The target was a DUF1572 domain-containing protein from Chengkuizengella.

Target sequence: MGKHYLETVIQNFEGLKSLGERAIIQVDESHINFSENENSNSVSIIVKHLHGNMKSRWEHFLEVDGESSGRNRDSEFEGSIHTKEELFSIWNEGWDFVFNAIHNLEENDLNKIITIRSQPLTVIQAIQRQVSHYSYHVGQIVYLSKLLSSSWDSLSIPKGKSKEFNKRMMNKNT

Starting minibinder sequence: SDDDFSDEDMAQQFRNFERFMKKLMKALEENKNMSEEEFEQLVEDLMEEENLIDYYDEDLWAVFLKMYRAFMGQ

A model of the two together, with the target as the first chain:
Amino acid sequence: MGKHYLETVIQNFEGLKSLGERAIIQVDESHINFSENENSNSVSIIVKHLHGNMKSRWEHFLEVDGESSGRNRDSEFEGSIHTKEELFSIWNEGWDFVFNAIHNLEENDLNKIITIRSQPLTVIQAIQRQVSHYSYHVGQIVYLSKLLSSSWDSLSIPKGKSKEFNKRMMNKNT
Amino acid sequence: SDDDFSDEDMAQQFRNFERFMKKLMKALEENKNMSEEEFEQLVEDLMEEENLIDYYDEDLWAVFLKMYRAFMGQ
Repeated sequence: MGKHYLETVIQNFEGLKSLGERAIIQVDESHINFSENENSNSVSIIVKHLHGNMKSRWEHFLEVDGESSGRNRDSEFEGSIHTKEELFSIWNEGWDFVFNAIHNLEENDLNKIITIRSQPLTVIQAIQRQVSHYSYHVGQIVYLSKLLSSSWDSLSIPKGKSKEFNKRMMNKNT
Repeated sequence: SDDDFSDEDMAQQFRNFERFMKKLMKALEENKNMSEEEFEQLVEDLMEEENLIDYYDEDLWAVFLKMYRAFMGQ
């Protein structure tokens, strides 16, 4: 139960990281900062937001609530991101916090209670909250990247195989 | 055809997507027993309603499905 759950969580986070980064690869570098206004959700702003959340939530996952401990959020990247190399550096560092924490969890940790914003949660509940949260933002990244790309290759299946994928998905429950 | 999006067209697409996401999350919160089939139909309906259907595909579905499963597993 617990070992299988942790393996499933790792696969989910790996899948989210892969989808997001393959989407960002396809964004023209001139568009990584495009947004409706100064504080709107550009791809770069979403990546900075994810990085800050990932560091705050996962760096001391079992020991400290990054938000309730008086932790200063000034650890978020403050500068402008000008290149995709910089963007991927921030992206990868954020995910490193996540995977380092998950890989250090044991089955016995799953029943522990931790605190997020002074609310008690089990470790399982906290993990699921972050899977949902990161899925939301990866969805934003995939959509914005597709909108901002000059061309688009499918992320979930090999190039040129989208029709085969849709046919297979229609049959997956048989 | 016209391959160029104006900055205004892109901004409108950002606003449309933000409304889509808000409506999607609200619907999930209001129906905690939504089936995966009902969720898929909801996503398609909202994508059409918000004029996003041309960008909806298997890639976006894969992400929303992960979100749904995490949300329902809480």

All structures, and all judgements of whether binding rose, fell or held, were computed rather than measured.

The first step was Phe17Asn, which was predicted to undermine the interaction. Phe17, in the binder's first helix, had packed against Gly139, Gln140 and Tyr143 of the target. The variant could not be placed on the target with confidence, so its contacts were unknown, but a small polar amide was probably a poor substitute for the hydrophobic ring. The starting design remained the running best.

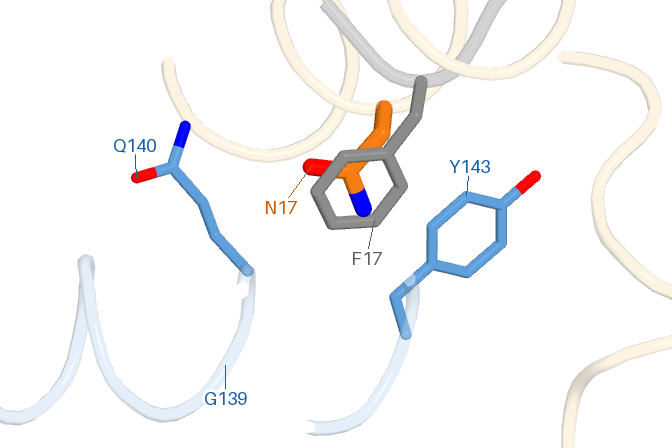
Phe17Asn beside target Gly139, Gln140 and Tyr143, with the old side chain gray, the new one orange and target residues blue. Here and below, any dashes link polar atoms that lie close in one sampled model; the text goes by what most predictions agree on, which may be fewer bonds.

With Phe17His/Glu58Arg, the binder's affinity was expected to fall, and the pair was dropped. Besides replacing Phe17, it reversed the charge of Glu58, a third-helix residue that had hydrogen-bonded to target Ser154 and Ser162 and rested against Phe165. Again no reliable complex emerged, and the loss could not be assigned to either mutation.

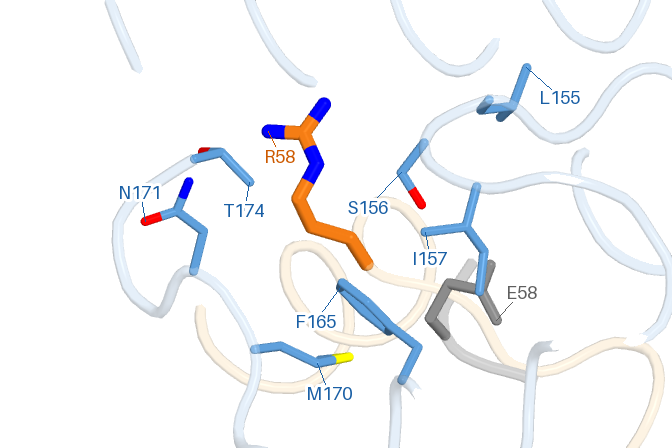
Glu58Arg with nearby target residues, including Leu155, Ser156 and Phe165.

The Tyr55Lys variant was predicted to bind about as strongly as the running best and was not kept. Tyr55, in a binder loop, had lain against target Tyr143 and Leu147 and made a backbone hydrogen bond to Lys146; the lysine found no lasting partner. New contacts, including a salt bridge from binder Asp54 to target Lys146, may have compensated.

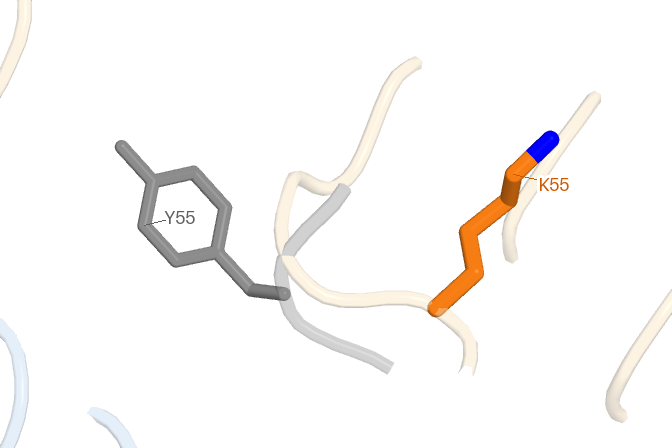
Tyr55Lys, with the old binder laid onto the new pose and no target residue close enough to draw.

Gln74Leu left the modelled interaction essentially undisturbed and was set aside. The binder's C-terminal glutamine had packed against target Gln128, whereas leucine only grazed Thr8. That terminal contact apparently contributed little.

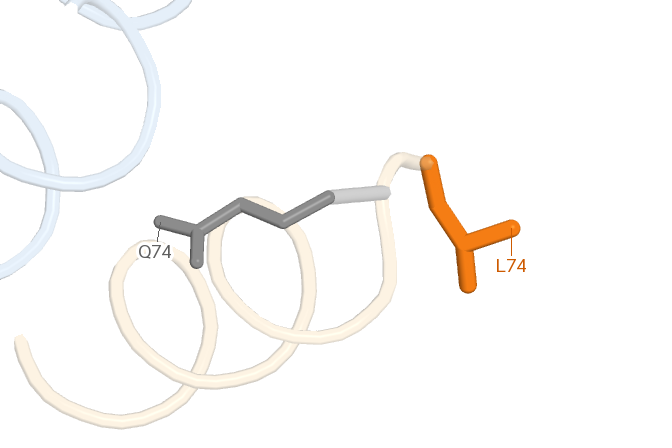
Gln74Leu, with the old binder overlaid on the new pose and no target residue near enough to show.

With Phe14Ile, predicted affinity rose sharply, and the variant became the running best. In the binder's first helix, Phe14 had sat against target Phe34, Ser35, Leu144 and Leu147. Isoleucine kept the hydrophobic partners, and binder Gln13 gained a backbone hydrogen bond to target Tyr143. A smaller branched side chain may have let the helix seat more comfortably, though the contacts changed little for so large a gain.

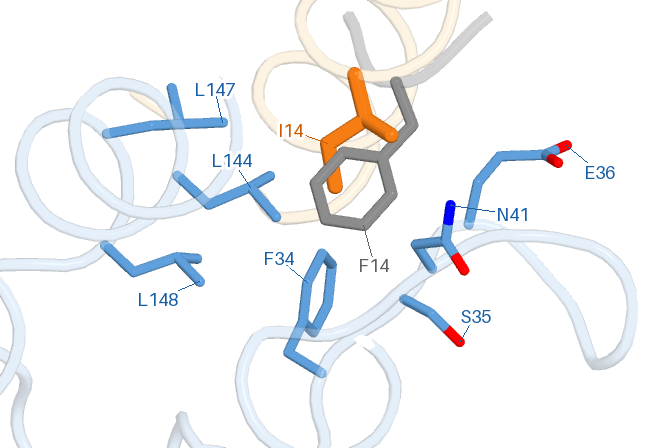
Phe14Ile among target residues including Phe34, Ser35, Leu144 and Leu147.

The Ala11Ser variant was predicted to bind far less strongly than the running best and was discarded. Both residues, in the first helix, packed against target Glu36. At a distance, binder Asp59 lost a hydrogen bond to target Ser156, and binder Gln74 left Gln128. Serine's lower helix propensity may have mattered, but the local contacts did not explain the drop.

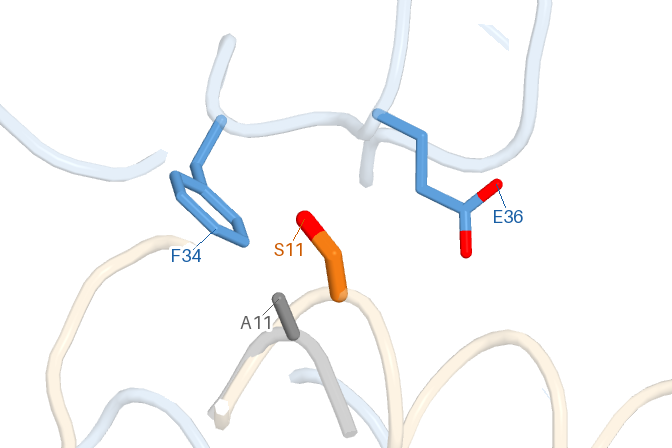
Ala11Ser next to target Phe34 and Glu36.

Under Glu44Asp/Arg69Tyr, the computed interaction was badly undermined, and neither mutation was retained. In the binder's second helix, Glu44 had lacked a stable partner, while Asp44 formed a salt bridge with target Arg168 and touched Lys172. In the third, Tyr69 gave up the arginine's faint contact with target Gln128. Binder Asp59 lost its hydrogen bonds to target Ser156, and binder Val63 left Ser135. These losses may have outweighed the new salt bridge, though neither mutation was tested alone.

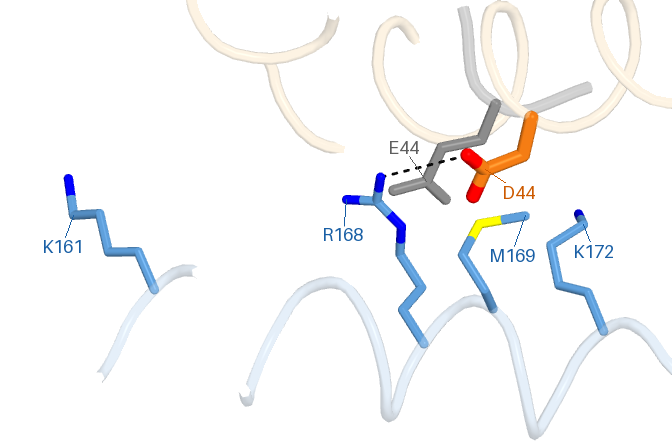
Glu44Asp near target Lys161, Arg168, Met169 and Lys172.

With Asp54Glu, affinity was expected to hold roughly steady, and the running best stayed as it was. This binder loop position made no persistent target contact before or after, so lengthening the acidic side chain seemed to matter little.

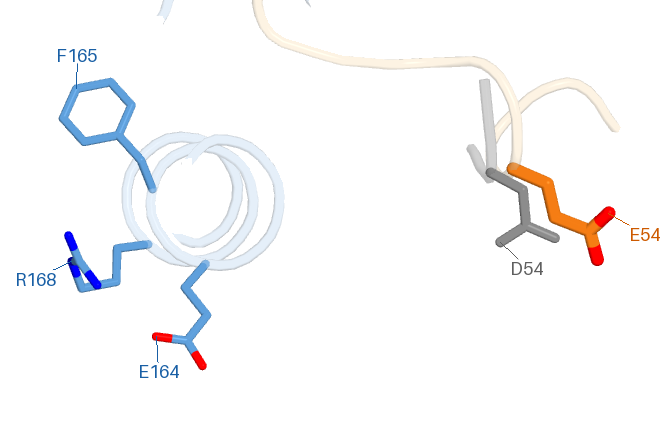
Asp54Glu with target Glu164, Phe165 and Arg168.

The Asp2Ser/Gly73Met variant was predicted to bind more strongly than the running best and replaced it. Position 2, in the binder's N-terminal loop, had no steady hold on the target in either form. At the end of the third helix, Gly73 had only brushed target Gln128, whereas methionine packed against it. Added packing and better helix propensity made Met73 the likelier contributor, but the mutations were not separated.

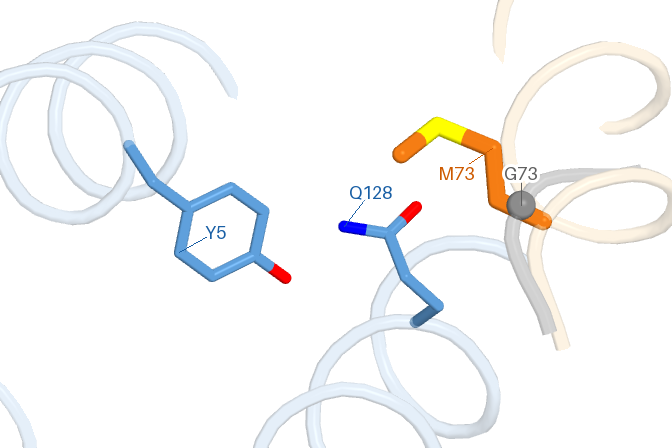
Gly73Met beside target Tyr5 and Gln128.

Asp59Tyr severely weakened the modelled interaction and was abandoned. Near the start of the binder's third helix, Asp59 had hydrogen-bonded to target Ser154 and to the backbone of Leu155 and Ser156. Tyrosine instead bonded to Gln26 and packed against Val142, Trp152 and Ser156, and the binder shifted on the target. A compact carboxylate, well suited to accepting bonds from backbone amides, evidently fitted this loop better than a bulky ring.

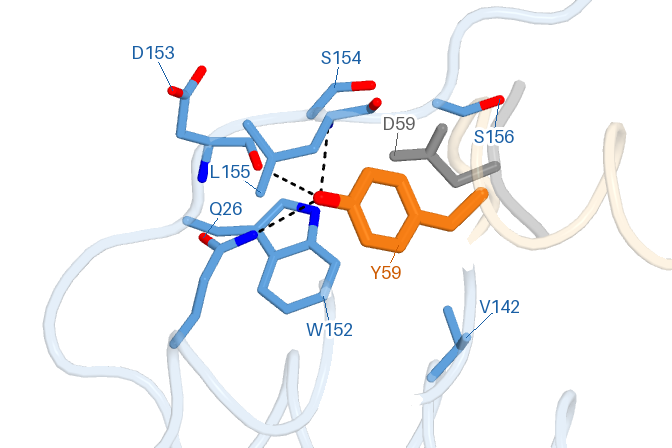
Asp59Tyr with target residues including Gln26, Val142, Trp152 and Ser154 to Ser156.

With Phe17Asn/Phe71His, predicted affinity fell steeply, and the pair was not adopted. Asn17 kept the contact with target Tyr143 but lost Gln140, while position 71, in the binder's third helix, only skimmed target Ser132 with either ring. The first step pointed to Asn17 as a cause, although His71 may have added to the loss.

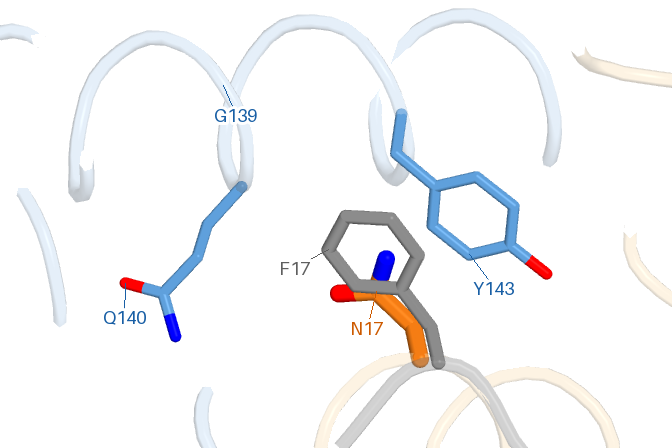
Phe17Asn against target Gly139, Gln140 and Tyr143.

The Val63Ile variant was predicted to bind more strongly than the running best and was carried forward. From the binder's third helix, valine had packed against target Ser135, Val138 and Gly139. Isoleucine kept these and also reached Leu19 and Val142, while binder Leu60 settled against Gly139. The extra methylene probably filled hydrophobic space that valine had left open.

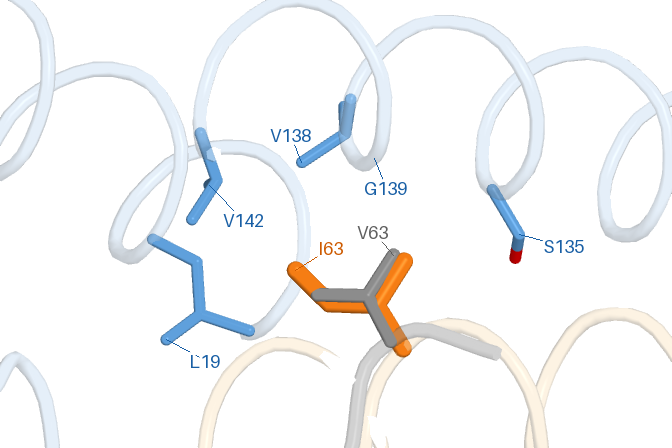
Val63Ile among target Leu19, Ser135, Val138, Gly139 and Val142.

With Ala70Thr, the computed interaction was greatly undermined, so alanine stayed. Farther along the same binder helix, Ala70 had nestled against target Gln128, Val131 and Ser132. Threonine lost Ser132, as did binder Met67, whose backbone hydrogen bond to it disappeared; binder Leu60 also left Gly139. The branched side chain was probably too large where the helices approached closely.

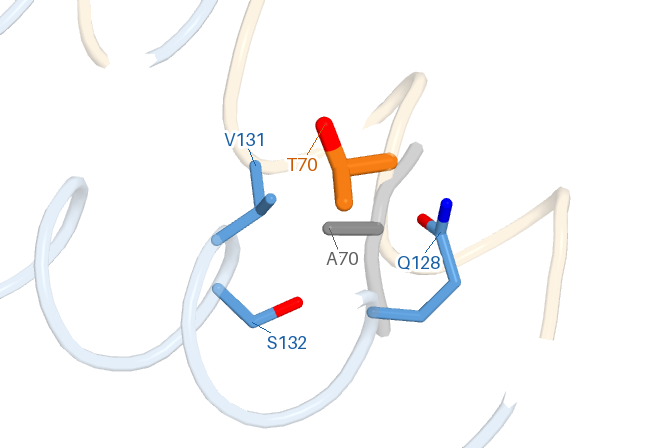
Ala70Thr facing target Gln128, Val131 and Ser132.

With Phe17Met, affinity was expected to stay about level, and the mutation was not taken up. Methionine kept target Tyr143 and lost Gln140, while binder Met10 gained contact with target Leu147. Asparagine had lost the same Gln140 contact and fared poorly, which suggested that position 17 needed hydrophobic bulk more than that contact or an aromatic ring.

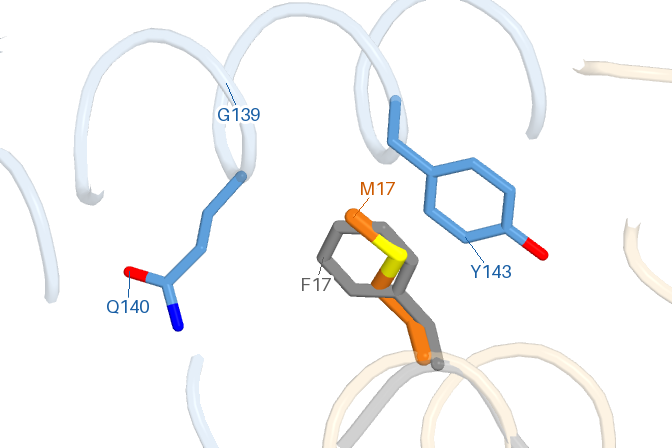
Phe17Met alongside target Gly139, Gln140 and Tyr143.

The Ala11Arg variant was predicted to bind more strongly than the running best and took its place. Alanine had touched only target Glu36; arginine also packed against Phe34 and hydrogen-bonded to the Glu36 backbone. Unlike serine, it favors helices and was long enough to lie along this target loop, which plausibly explained their opposite outcomes.

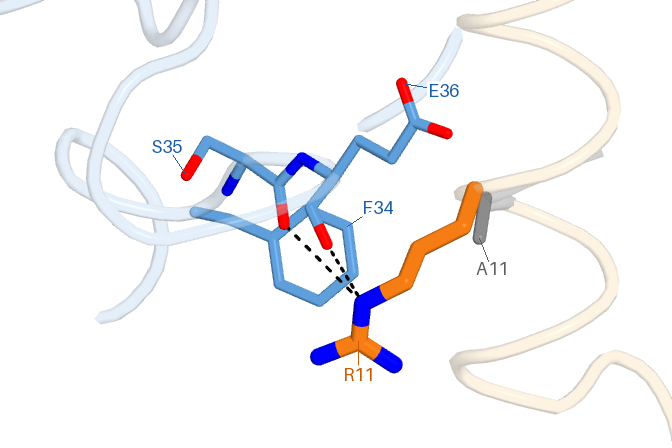
Ala11Arg by target Phe34, Ser35 and Glu36.

Ala62Gln left the predicted interaction much as it was and was not retained. Although next to Ile63 in the binder's third helix, this position made no consistent target contact with either side chain.

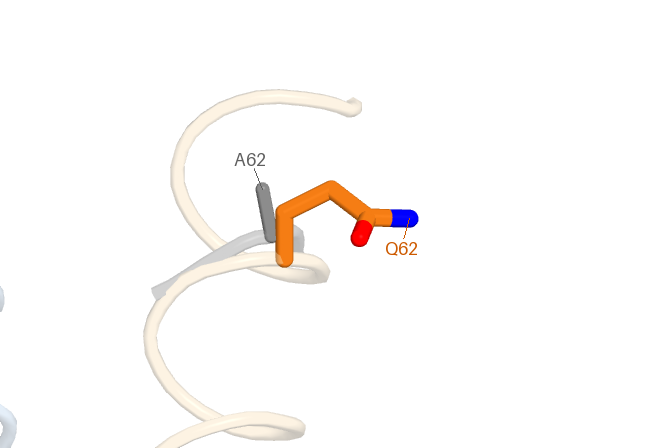
Ala62Gln, with no target residue within drawing range.

With Tyr55Lys/Met67Arg, expected affinity dropped heavily, and the pair was discarded. Binder Met67 had packed against target Ser132, Ser135 and Tyr136, but arginine only grazed Gly15 and Leu19. Lys55 kept just a faint touch on target Lys146. The binder moved, breaking the salt bridge from its Asp57 to Lys146 and the packing of its Ile14 against Leu147. Tyr55Lys alone had been neutral in an earlier background, so a charge at the closely packed position 67 was the likelier cause, though it was not isolated.

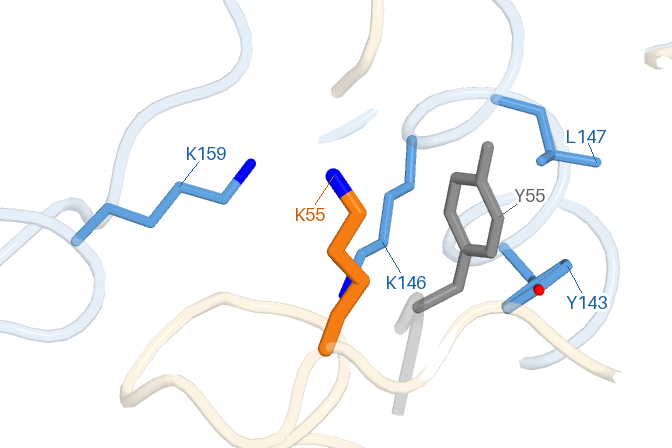
Tyr55Lys near target Tyr143, Lys146, Leu147 and Lys159.

The Asp7Leu variant was predicted to bind about as strongly as the running best and was not kept. Both side chains, in the binder's first helix, packed against target Phe34, and making this contact hydrophobic brought no evident benefit.

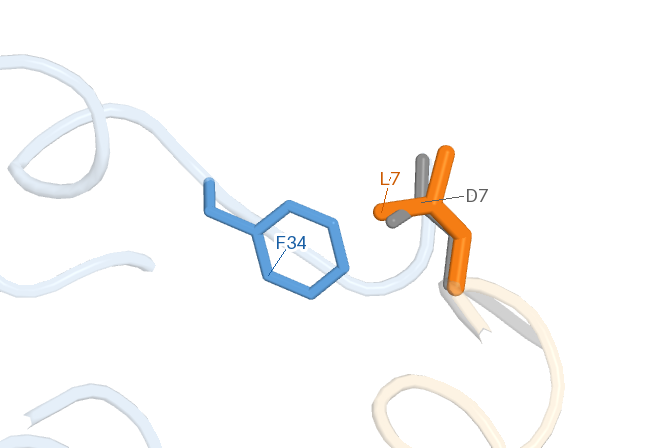
Asp7Leu beside target Phe34.

The best design overall carried Asp2Ser/Ala11Arg/Phe14Ile/Val63Ile/Gly73Met. Its interface was modelled with confidence, and it was predicted to bind far better than the starting design.

Final sequence: SSDDFSDEDMRQQIRNFERFMKKLMKALEENKNMSEEEFEQLVEDLMEEENLIDYYDEDLWAIFLKMYRAFMMQ

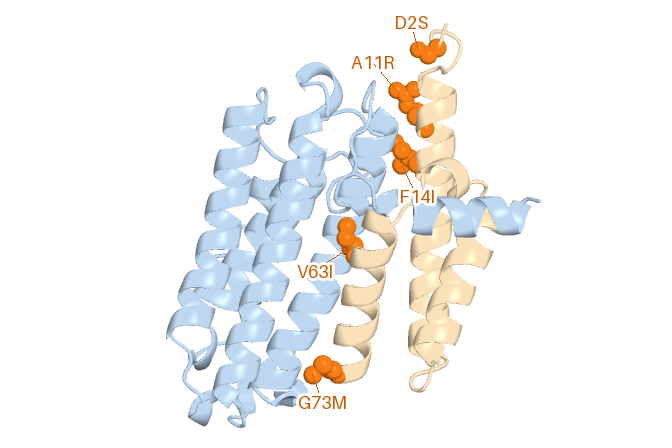
The final complex, with the target pale blue, the binder pale orange and side chains that differ from the start as orange spheres.

The predictions favored a binder whose first and third helices presented well-fitted hydrophobic side chains to the target's helices, with polar anchors on the neighboring loops. In the first helix, they favored isoleucine at 14 against target Phe34, Leu144 and Leu147, phenylalanine or methionine at 17 against Tyr143, and arginine at 11 along Phe34 and Glu36. In the third, they favored aspartate at 59 for the backbone of target Leu155 and Ser156, isoleucine at 63 between Leu19, Val138 and Val142, and a small alanine at 70 against Val131 and Ser132. Methionines at 67, against target Tyr136, and at 73, against Gln128, also appeared useful, on the evidence of paired mutations only.

The substitutions tried singly at binder positions 7, 54, 55, 62 and 74 made little predicted difference. The predictions argued against serine at 11, polar residues at 17, a bulky ring at 59, threonine at 70 and probably a charge at 67. New contacts elsewhere tended not to pay when the third helix lost its close packing or Asp59 lost its hold on the target loop.